The target is a HIT domain-containing protein from Pseudomonadota. Its binding site is a mostly helical surface with a short adjoining loop, where nonpolar side chains lie beside charged ones. The binder is a nanobody (VHH) of 114 residues. All structures here are modelled, so every effect on binding is a prediction rather than a measurement.

Target sequence: MASINGFNLHERLAADTLSLGRSRLCELRLMNDSTWPWVILVPMRAGIGEIYQLDEADQQRLLWESSELSRGMMVLFAGDKMNVAALGNMVPQLHLHHIVRFEGDPAWPAPVWGKQAPVAYDDAGLARVREQLAPVVAKLQS

Starting nanobody: QVQLVETGGGLVQPGGSLRLSCTASGFIFSEKHMTWYRQAPGKQRELVAVIDDDGDYTNYTDSVRGRFTISRDNTKNMVYLQMNSLKPEDTAVYYCNVKGGTSWGQGTQVTVSS

In silico complex, binder last:
């Protein structure tokens, strides 16, 4: 995909995730770890590493997209809690994680990082999770 | 003073259909996720279906997925459950509620029997 206004997805994000398409503001990425429903919003703005570097309209849009994604994922995956984080020490490009948590999941109650090796989606699992996410992905286009 | 009134239950043959309705008051309906539960005699109440506040997202317990459809009308403060391809194991009293709600209506009896 050609860049949009000089935006290019960071190579580490591209390597670790699968595309779910785009919203009005963000590249939507599925983390390739089937242990948790895990979607990352990456604002399609060049040179942005922190939320405060987005202009006010983009900050408001990002919050709406993050909130709507969270609302949809909690219902669609019957989650117990949503974890939302921007952790930029390794990948400085701004990316906002959204992870559905379940009581008793392999990392509960800790954050998911550092608990186990990722369990990649197989083809059937990927098809299913894409279908489950479709209603919220469509809503984010509006 | 939450009030939940379930209607639409009845006796139906296997393979039949019923549409349940729930009228809700005493809270801001359009801001709440709504859930249908059911309880068979001697069993614990189980979740059947959930719908978010806007009606954009739904989920179902596996035993009813593809057969039941939850919907809502925020202008009338109503939630519905369309039940198709009914089976004897669907026999139960059906209740609506907000997620996490502690006030219950009387429910509506659904009996699937030949």
């Amino acid at each position: 995909m050609a860049s949009i206004n000089g935006f290019n997805l960071h190579e580490r994000l591209a390597a670790d995730t699968l595309s779910l398409g785009r919203s009005r503001l963000c590249e939507l990425r599925l983390m390739n770890d089937s242990t948790w429903p895990w979607v990352i919003l990456v604002p399609m703005r060049a040179g942005i590493g922190e939320i405060y570097q987005l202009d006010e309209a983009d900050q408001q849009r990002l919050l709406w997209e993050s909130s709507e994604l969270s609302r949809g994922m909690m219902v669609l995956f019957a989650g117990d809690k949503m974890n939302v984080a921007a952790l930029g020490n390794m990948v400085p490009q701004l990316h906002l994680h959204h992870i559905v948590r379940f009581e008793g999941d392999p990392a509960w109650p800790a954050p998911v990082w550092g608990k186990q090796a990722p369990v990649a989606y197989d083809d059937a699992g990927l098809a299913r999770v894409r279908e489950q996410l479709a209603p919220v992905v469509a809503k984010l286009q509006s | 003073q939450v009030q939940l009134v379930e209607t639409g239950g009845g006796l139906v043959q296997p393979g039949g259909s019923l549409r349940l309705s729930c009228t809700a008051s005493g809270f801001i309906f359009s801001e709440k996720h709504m859930t249908w539960y059911r309880q068979a005699p001697g069993k614990q109440r189980e979740l059947v279906a959930v719908i978010d506040d806007d009606g954009d997202y739904t989920n179902y317990t596996d035993s009813v997925r593809g057969r039941f459809t939850i919907s809502r009308d925020n202008t009338k403060n109503m939630v519905y459950l369309q039940m198709n391809s009914l089976k004897p194991e669907d026999t139960a009293v059906y209740y609506c509620n907000v997620k996490g709600g502690t006030s219950w209506g009387q429910g509506t009896q659904v009996t699937v029997s030949s």

Residues are numbered sequentially along each chain, without an antibody numbering scheme. The starting design, our first running best, meets the target mainly through its second complementarity-determining region (CDR2). Every substituted position lies there except position 33, in CDR1.

## Variant 1

The first variant is p.His33Phe/p.Tyr57Ile. Binder His33 grazes target Val75, while binder Tyr57 hydrogen-bonds to target Glu68 and lies against it and Arg71, Gly72, Val75, Leu76, Pro135 and Val136. Judged against the running best, the pair confers greatly diminished predicted binding. No reliable pose emerges, so new contacts cannot be assigned. Isoleucine may be a poor replacement because it lacks tyrosine's ring and hydroxyl.

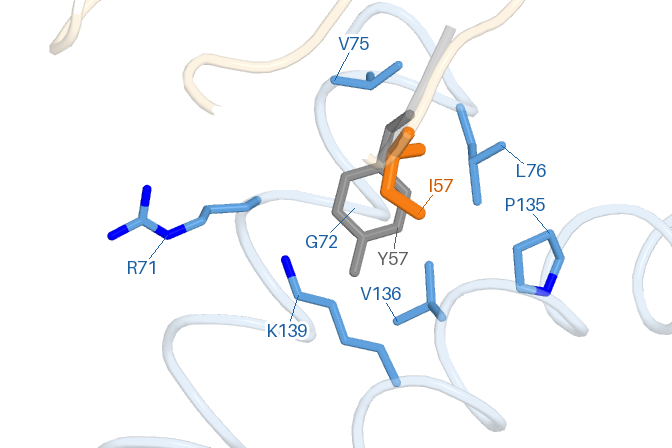
Substitution p.Tyr57Ile, with the old side chain gray, the new one orange and target residues, including Val75 and Pro135, blue. Here and below, any dashes link polar atoms that lie close in one sampled model; some don't hold up in repeat predictions, and the text doesn't count them.

## Variant 2

In p.Tyr57Ala/p.Thr58Arg, the tyrosine changes along with a threonine that lightly touches target Val75 and Leu76. The variant's modelled grip is far looser than before, and its placement is uncertain. Alanine probably leaves most of the ring's space empty, though the bulky arginine may also interfere.

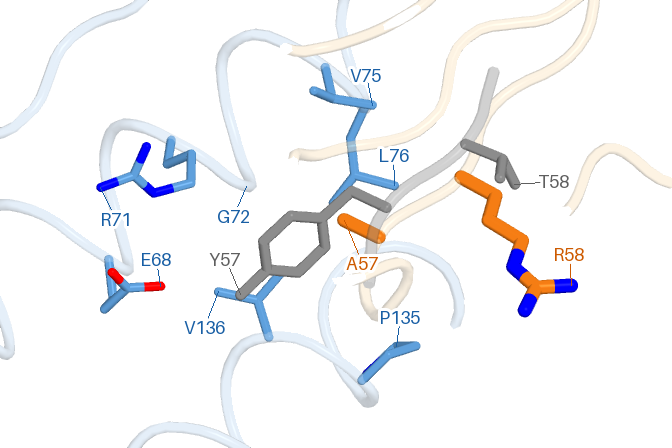
Substitutions p.Tyr57Ala/p.Thr58Arg beside target Glu68, Val75 and Leu76.

## Variant 3

Variant p.Tyr57Ser/p.Asn59Val replaces the tyrosine and an asparagine that rests on target Val75 and hydrogen-bonds to its backbone. Per the model, this probably impairs recognition severely, and no dependable complex forms. Serine is presumably too short to put its hydroxyl where tyrosine's sits, and valine's side chain cannot hydrogen-bond.

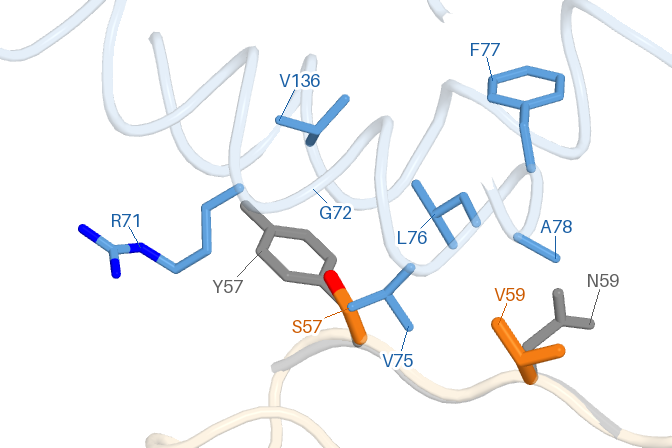
Variant p.Tyr57Ser/p.Asn59Val laid onto the earlier pose, with target Gly72, Val75 and Leu76.

## Variant 4

Two aspartates change in p.Asp52Glu/p.Asp56Gln. Binder Asp52 brushes target Arg71 and Val75, and binder Asp56 forms a salt bridge with target Lys139 while lying near the like-charged Glu68. Next to the running best, the variant is predicted to bind far worse. Its contacts are unresolved, but losing the bridge may outweigh any relief from repulsion, or the longer glutamate may crowd position 52.

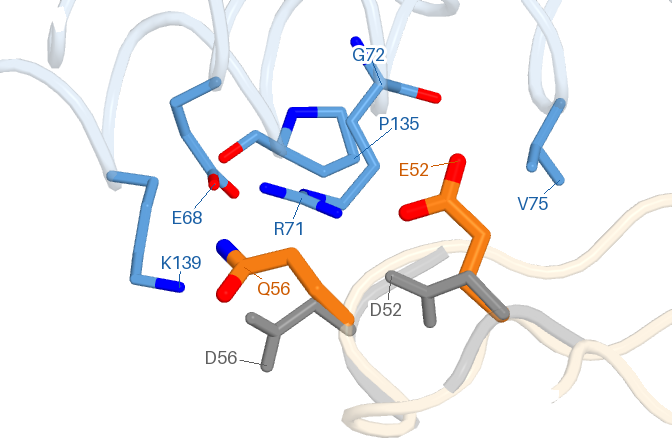
Variant p.Asp52Glu/p.Asp56Gln superimposed on the earlier pose, with target Glu68, Arg71 and Lys139.

## Variant 5

In p.Asp53Trp/p.Asn59Glu, the binder gives up an aspartate that skims target Arg71 and the asparagine bonded to the backbone of target Val75. In the model, the pair seems to hurt binding badly, leaving no trustworthy pose. Tryptophan's bulk or glutamate's charge beside a nonpolar patch could be responsible.

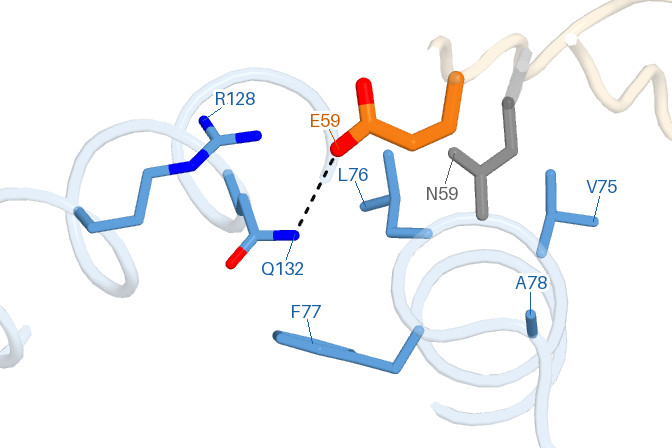
Substitution p.Asn59Glu near target Val75, Leu76 and Arg128.

## Variant 6

Variant p.Tyr57Leu/p.Thr58Ser alters two neighbours of target Val75 and Leu76, the closely packed tyrosine and the peripheral threonine. Judged against the running best, it confers much weaker computed binding and has no clear placement. Since the threonine change is conservative, the likelier cause is that branched leucine cannot mimic a flat ring.

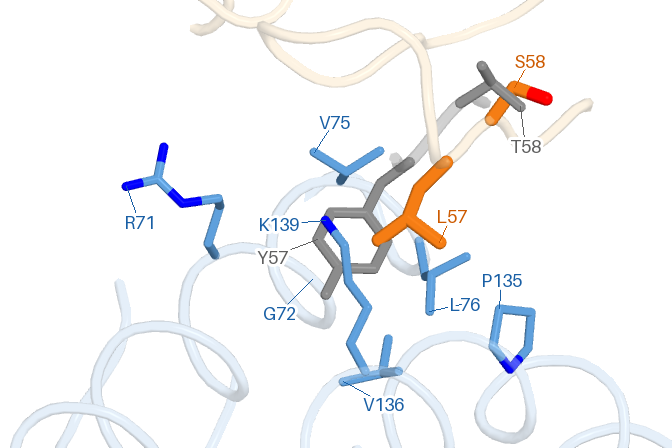
Substitutions p.Tyr57Leu/p.Thr58Ser with target Val75, Leu76 and Val136.

## Variant 7

In p.Val50Asp/p.Tyr57Leu, the same leucine accompanies replacement of a valine at the edge of target Val75. The predicted grip is far looser than before, and the interface cannot be defined. A charge beside nonpolar surface may add to the cost of losing the ring.

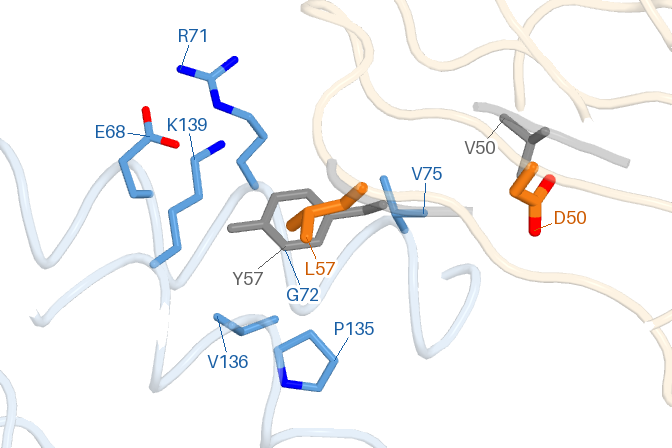
Substitutions p.Val50Asp/p.Tyr57Leu with target Glu68, Val75 and Pro135.

## Variant 8

Variant p.Asp52Ala/p.Tyr57Leu replaces the tyrosine and shortens the aspartate that just reaches target Arg71 and Val75. Per the model, it probably impairs recognition, plainly but less severely than the preceding variants. A small residue at position 52 may soften the loss, though there is no reliable pose to show how.

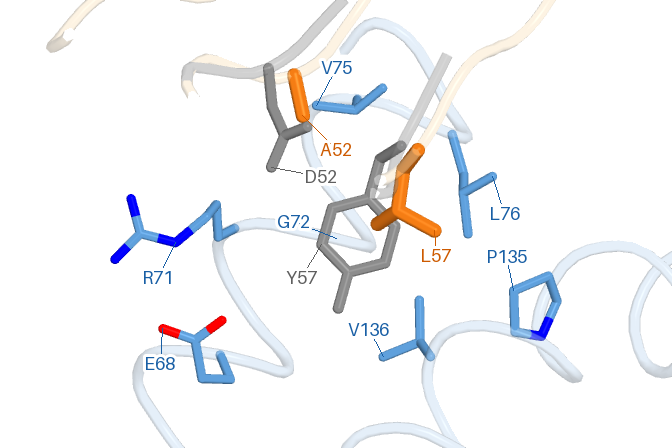
Substitutions p.Asp52Ala/p.Tyr57Leu beside target Arg71, Gly72 and Val75.

## Variant 9

Substitutions p.Asp56Gly/p.Tyr57Asp remove both the salt-bridge partner of target Lys139 and the hydrogen-bond partner of target Glu68. Next to the running best, this variant is expected to bind far worse. Its orientation is unsettled; the new aspartate may repel target Glu68, and glycine may loosen the loop.

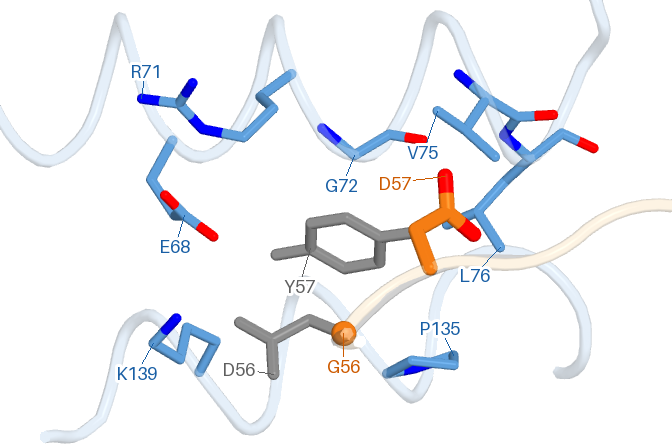
Variant p.Asp56Gly/p.Tyr57Asp laid onto the earlier pose, with target Glu68, Val75 and Lys139.

## Variant 10

In p.Asp53Asn/p.Tyr57Leu, the aspartate skimming target Arg71 becomes neutral and the tyrosine again becomes leucine. The combination seems to hurt predicted binding greatly, and no firm contacts can be read. The missing ring is again the likeliest cause, although the lost charge may contribute.

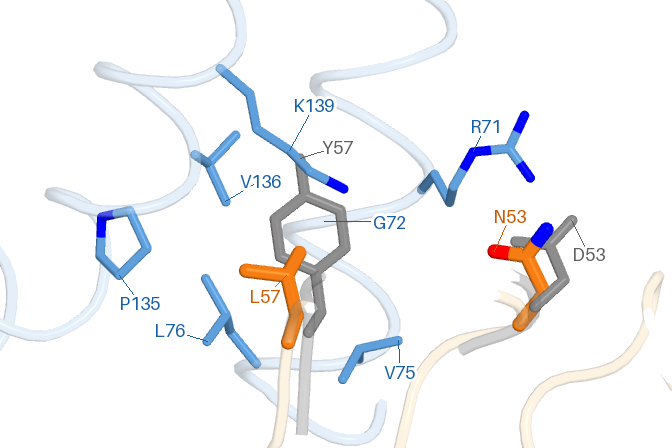
Substitutions p.Asp53Asn/p.Tyr57Leu near target Arg71, Val75 and Pro135.

## Variant 11

Variant p.Tyr57Leu/p.Thr58Ala replaces the tyrosine and trims the threonine bordering target Val75 and Leu76. Judged against the running best, it confers sharply diminished modelled binding, without a credible pose. Serine and alanine at position 58 fare alike, which points toward the shared leucine. The starting design remains the running best.

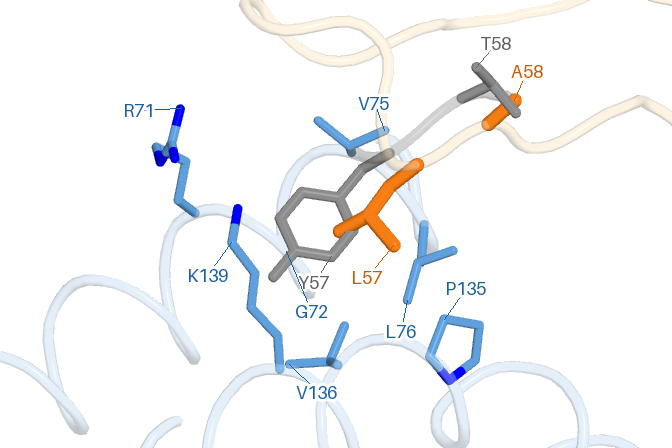
Substitutions p.Tyr57Leu/p.Thr58Ala with target Val75, Leu76 and Val136.

## Variant 12

In p.Asp53Val/p.Asp54Arg, the first aspartate only skims target Arg71 and the second has no steady target contact. The variant's predicted grip is tighter than before, and it becomes the running best.

Binder Arg54 forms a salt bridge with target Glu68 and lies against target Arg71 despite their like charges. Binder Val53 stays peripheral, while the unchanged Asp52 now packs against target Arg71 and Val75 and forms a salt bridge with the former. The new charge pairs probably explain the gain, though neither substitution is tested alone.

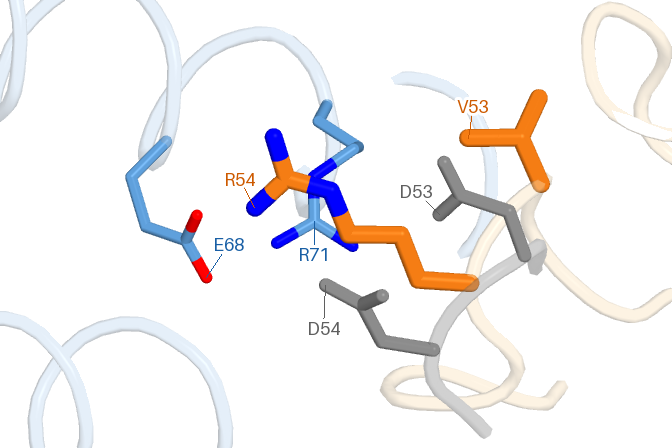
Substitutions p.Asp53Val/p.Asp54Arg beside target Glu68 and Arg71.

## Variant 13

On this new background, p.Val53Asp/p.Tyr57Leu replaces the valine grazing target Arg71 and the tyrosine still bonded to target Glu68. Per the model, this probably impairs recognition severely. No convincing pose remains, suggesting that binder Arg54 cannot compensate for the missing ring.

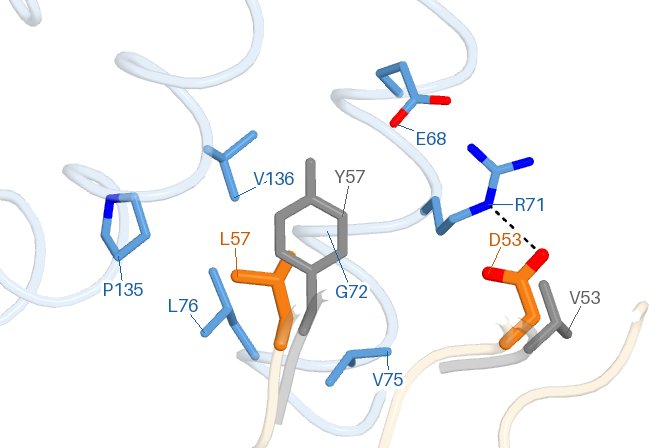
Substitutions p.Val53Asp/p.Tyr57Leu with target Glu68, Arg71 and Val75.

## Variant 14

Variant p.Asp52Gln/p.Tyr57Gln exchanges the tyrosine and the aspartate now paired with target Arg71. Next to the running best, it is predicted to bind far worse, with its contacts undetermined. Flexible, polar glutamine probably covers the tyrosine's patch poorly and may be too long at position 52.

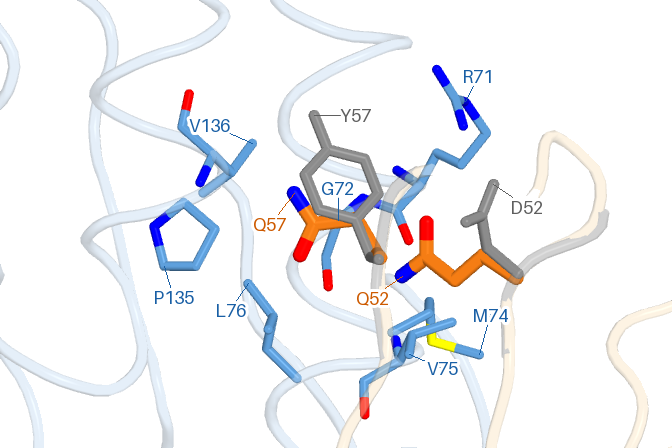
Variant p.Asp52Gln/p.Tyr57Gln superimposed on the earlier pose, with target Arg71, Val75 and Pro135.

## Variant 15

In p.Asp52Ser/p.Val53Asp, the outgoing aspartate pairs with target Arg71 and touches Val75, while the outgoing valine merely grazes that arginine. In the model, the pair seems to help binding greatly, and this variant becomes the running best.

Binder Ser52 keeps the contact with target Val75, and the restored Asp53 takes over the salt bridge to target Arg71. Position 53 may be the better place for that charge, leaving a small neutral residue beside the valine. Elsewhere, binder Tyr57 and Asn59 lose their packing against target Glu68 and Val75, respectively, and binder Lys99 loses a hydrogen bond to the backbone of target Ala78. The contacts therefore do not fully explain so large a gain.

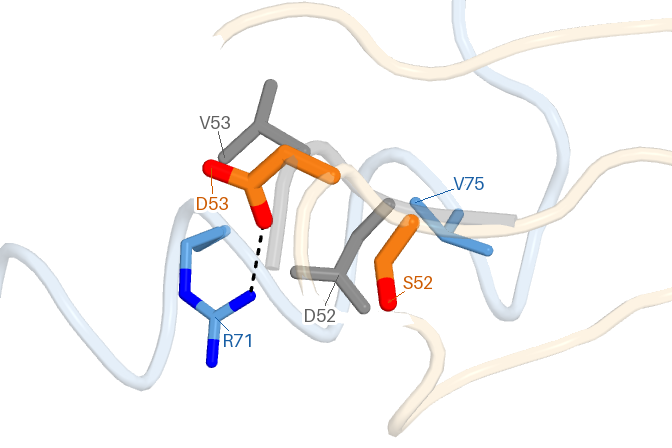
Substitutions p.Asp52Ser/p.Val53Asp beside target Arg71 and Val75.

## Variant 16

Variant p.Ser52Ile/p.Thr58His enlarges both the serine resting on target Val75 and the threonine bordering target Val75 and Leu76. Judged against the running best, it confers greatly diminished predicted binding and is set aside. No secure pose results. Crowding at position 52 would fit the earlier glutamate and glutamine variants, but histidine may share the blame.

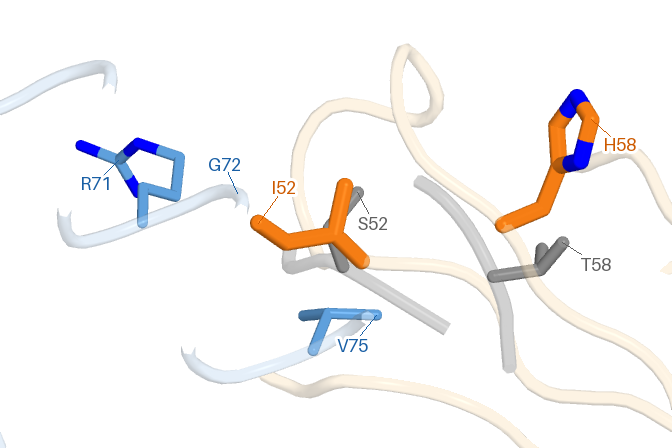
Substitutions p.Ser52Ile/p.Thr58His with target Arg71, Gly72 and Val75.

## What the target wants

The overall best is variant 15: QVQLVETGGGLVQPGGSLRLSCTASGFIFSEKHMTWYRQAPGKQRELVAVISDRGDYTNYTDSVRGRFTISRDNTKNMVYLQMNSLKPEDTAVYYCNVKGGTSWGQGTQVTVSS

It differs from the start only by p.Asp52Ser/p.Asp54Arg and is predicted to bind far better, with moderate confidence in the modelled interface.

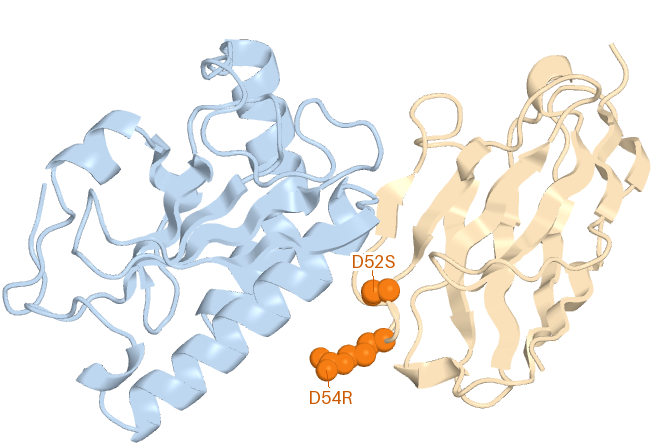
The final complex, with the target pale blue, the binder pale orange and the p.Asp52Ser/p.Asp54Arg side chains as orange spheres.

The predictions favor tyrosine at binder position 57, where it covers target Arg71, Gly72, Val75, Leu76, Pro135 and Val136 and hydrogen-bonds to Glu68. Every variant replacing it fares worse, although each carries a second substitution. Around it, binder His33, Val50 and Ser52 enclose target Val75, and binder Asn59 rests on target Leu76. From CDR3, Lys99 touches target Met74 and hydrogen-bonds to the backbone of target Gly79.

They also favor complementary charges beside this patch: binder Arg54 for target Glu68, binder Asp53 for target Arg71, and binder Asp56 for target Arg71 and Lys139. Like charges remain close, including binder Arg65 and target Arg128, but appear tolerable. Above all, the predictions argue against aliphatic or smaller polar residues at binder position 57. More tentatively, they discourage bulk at 52, acidic residues at 50 or 59, and loss of the negative charge at 56.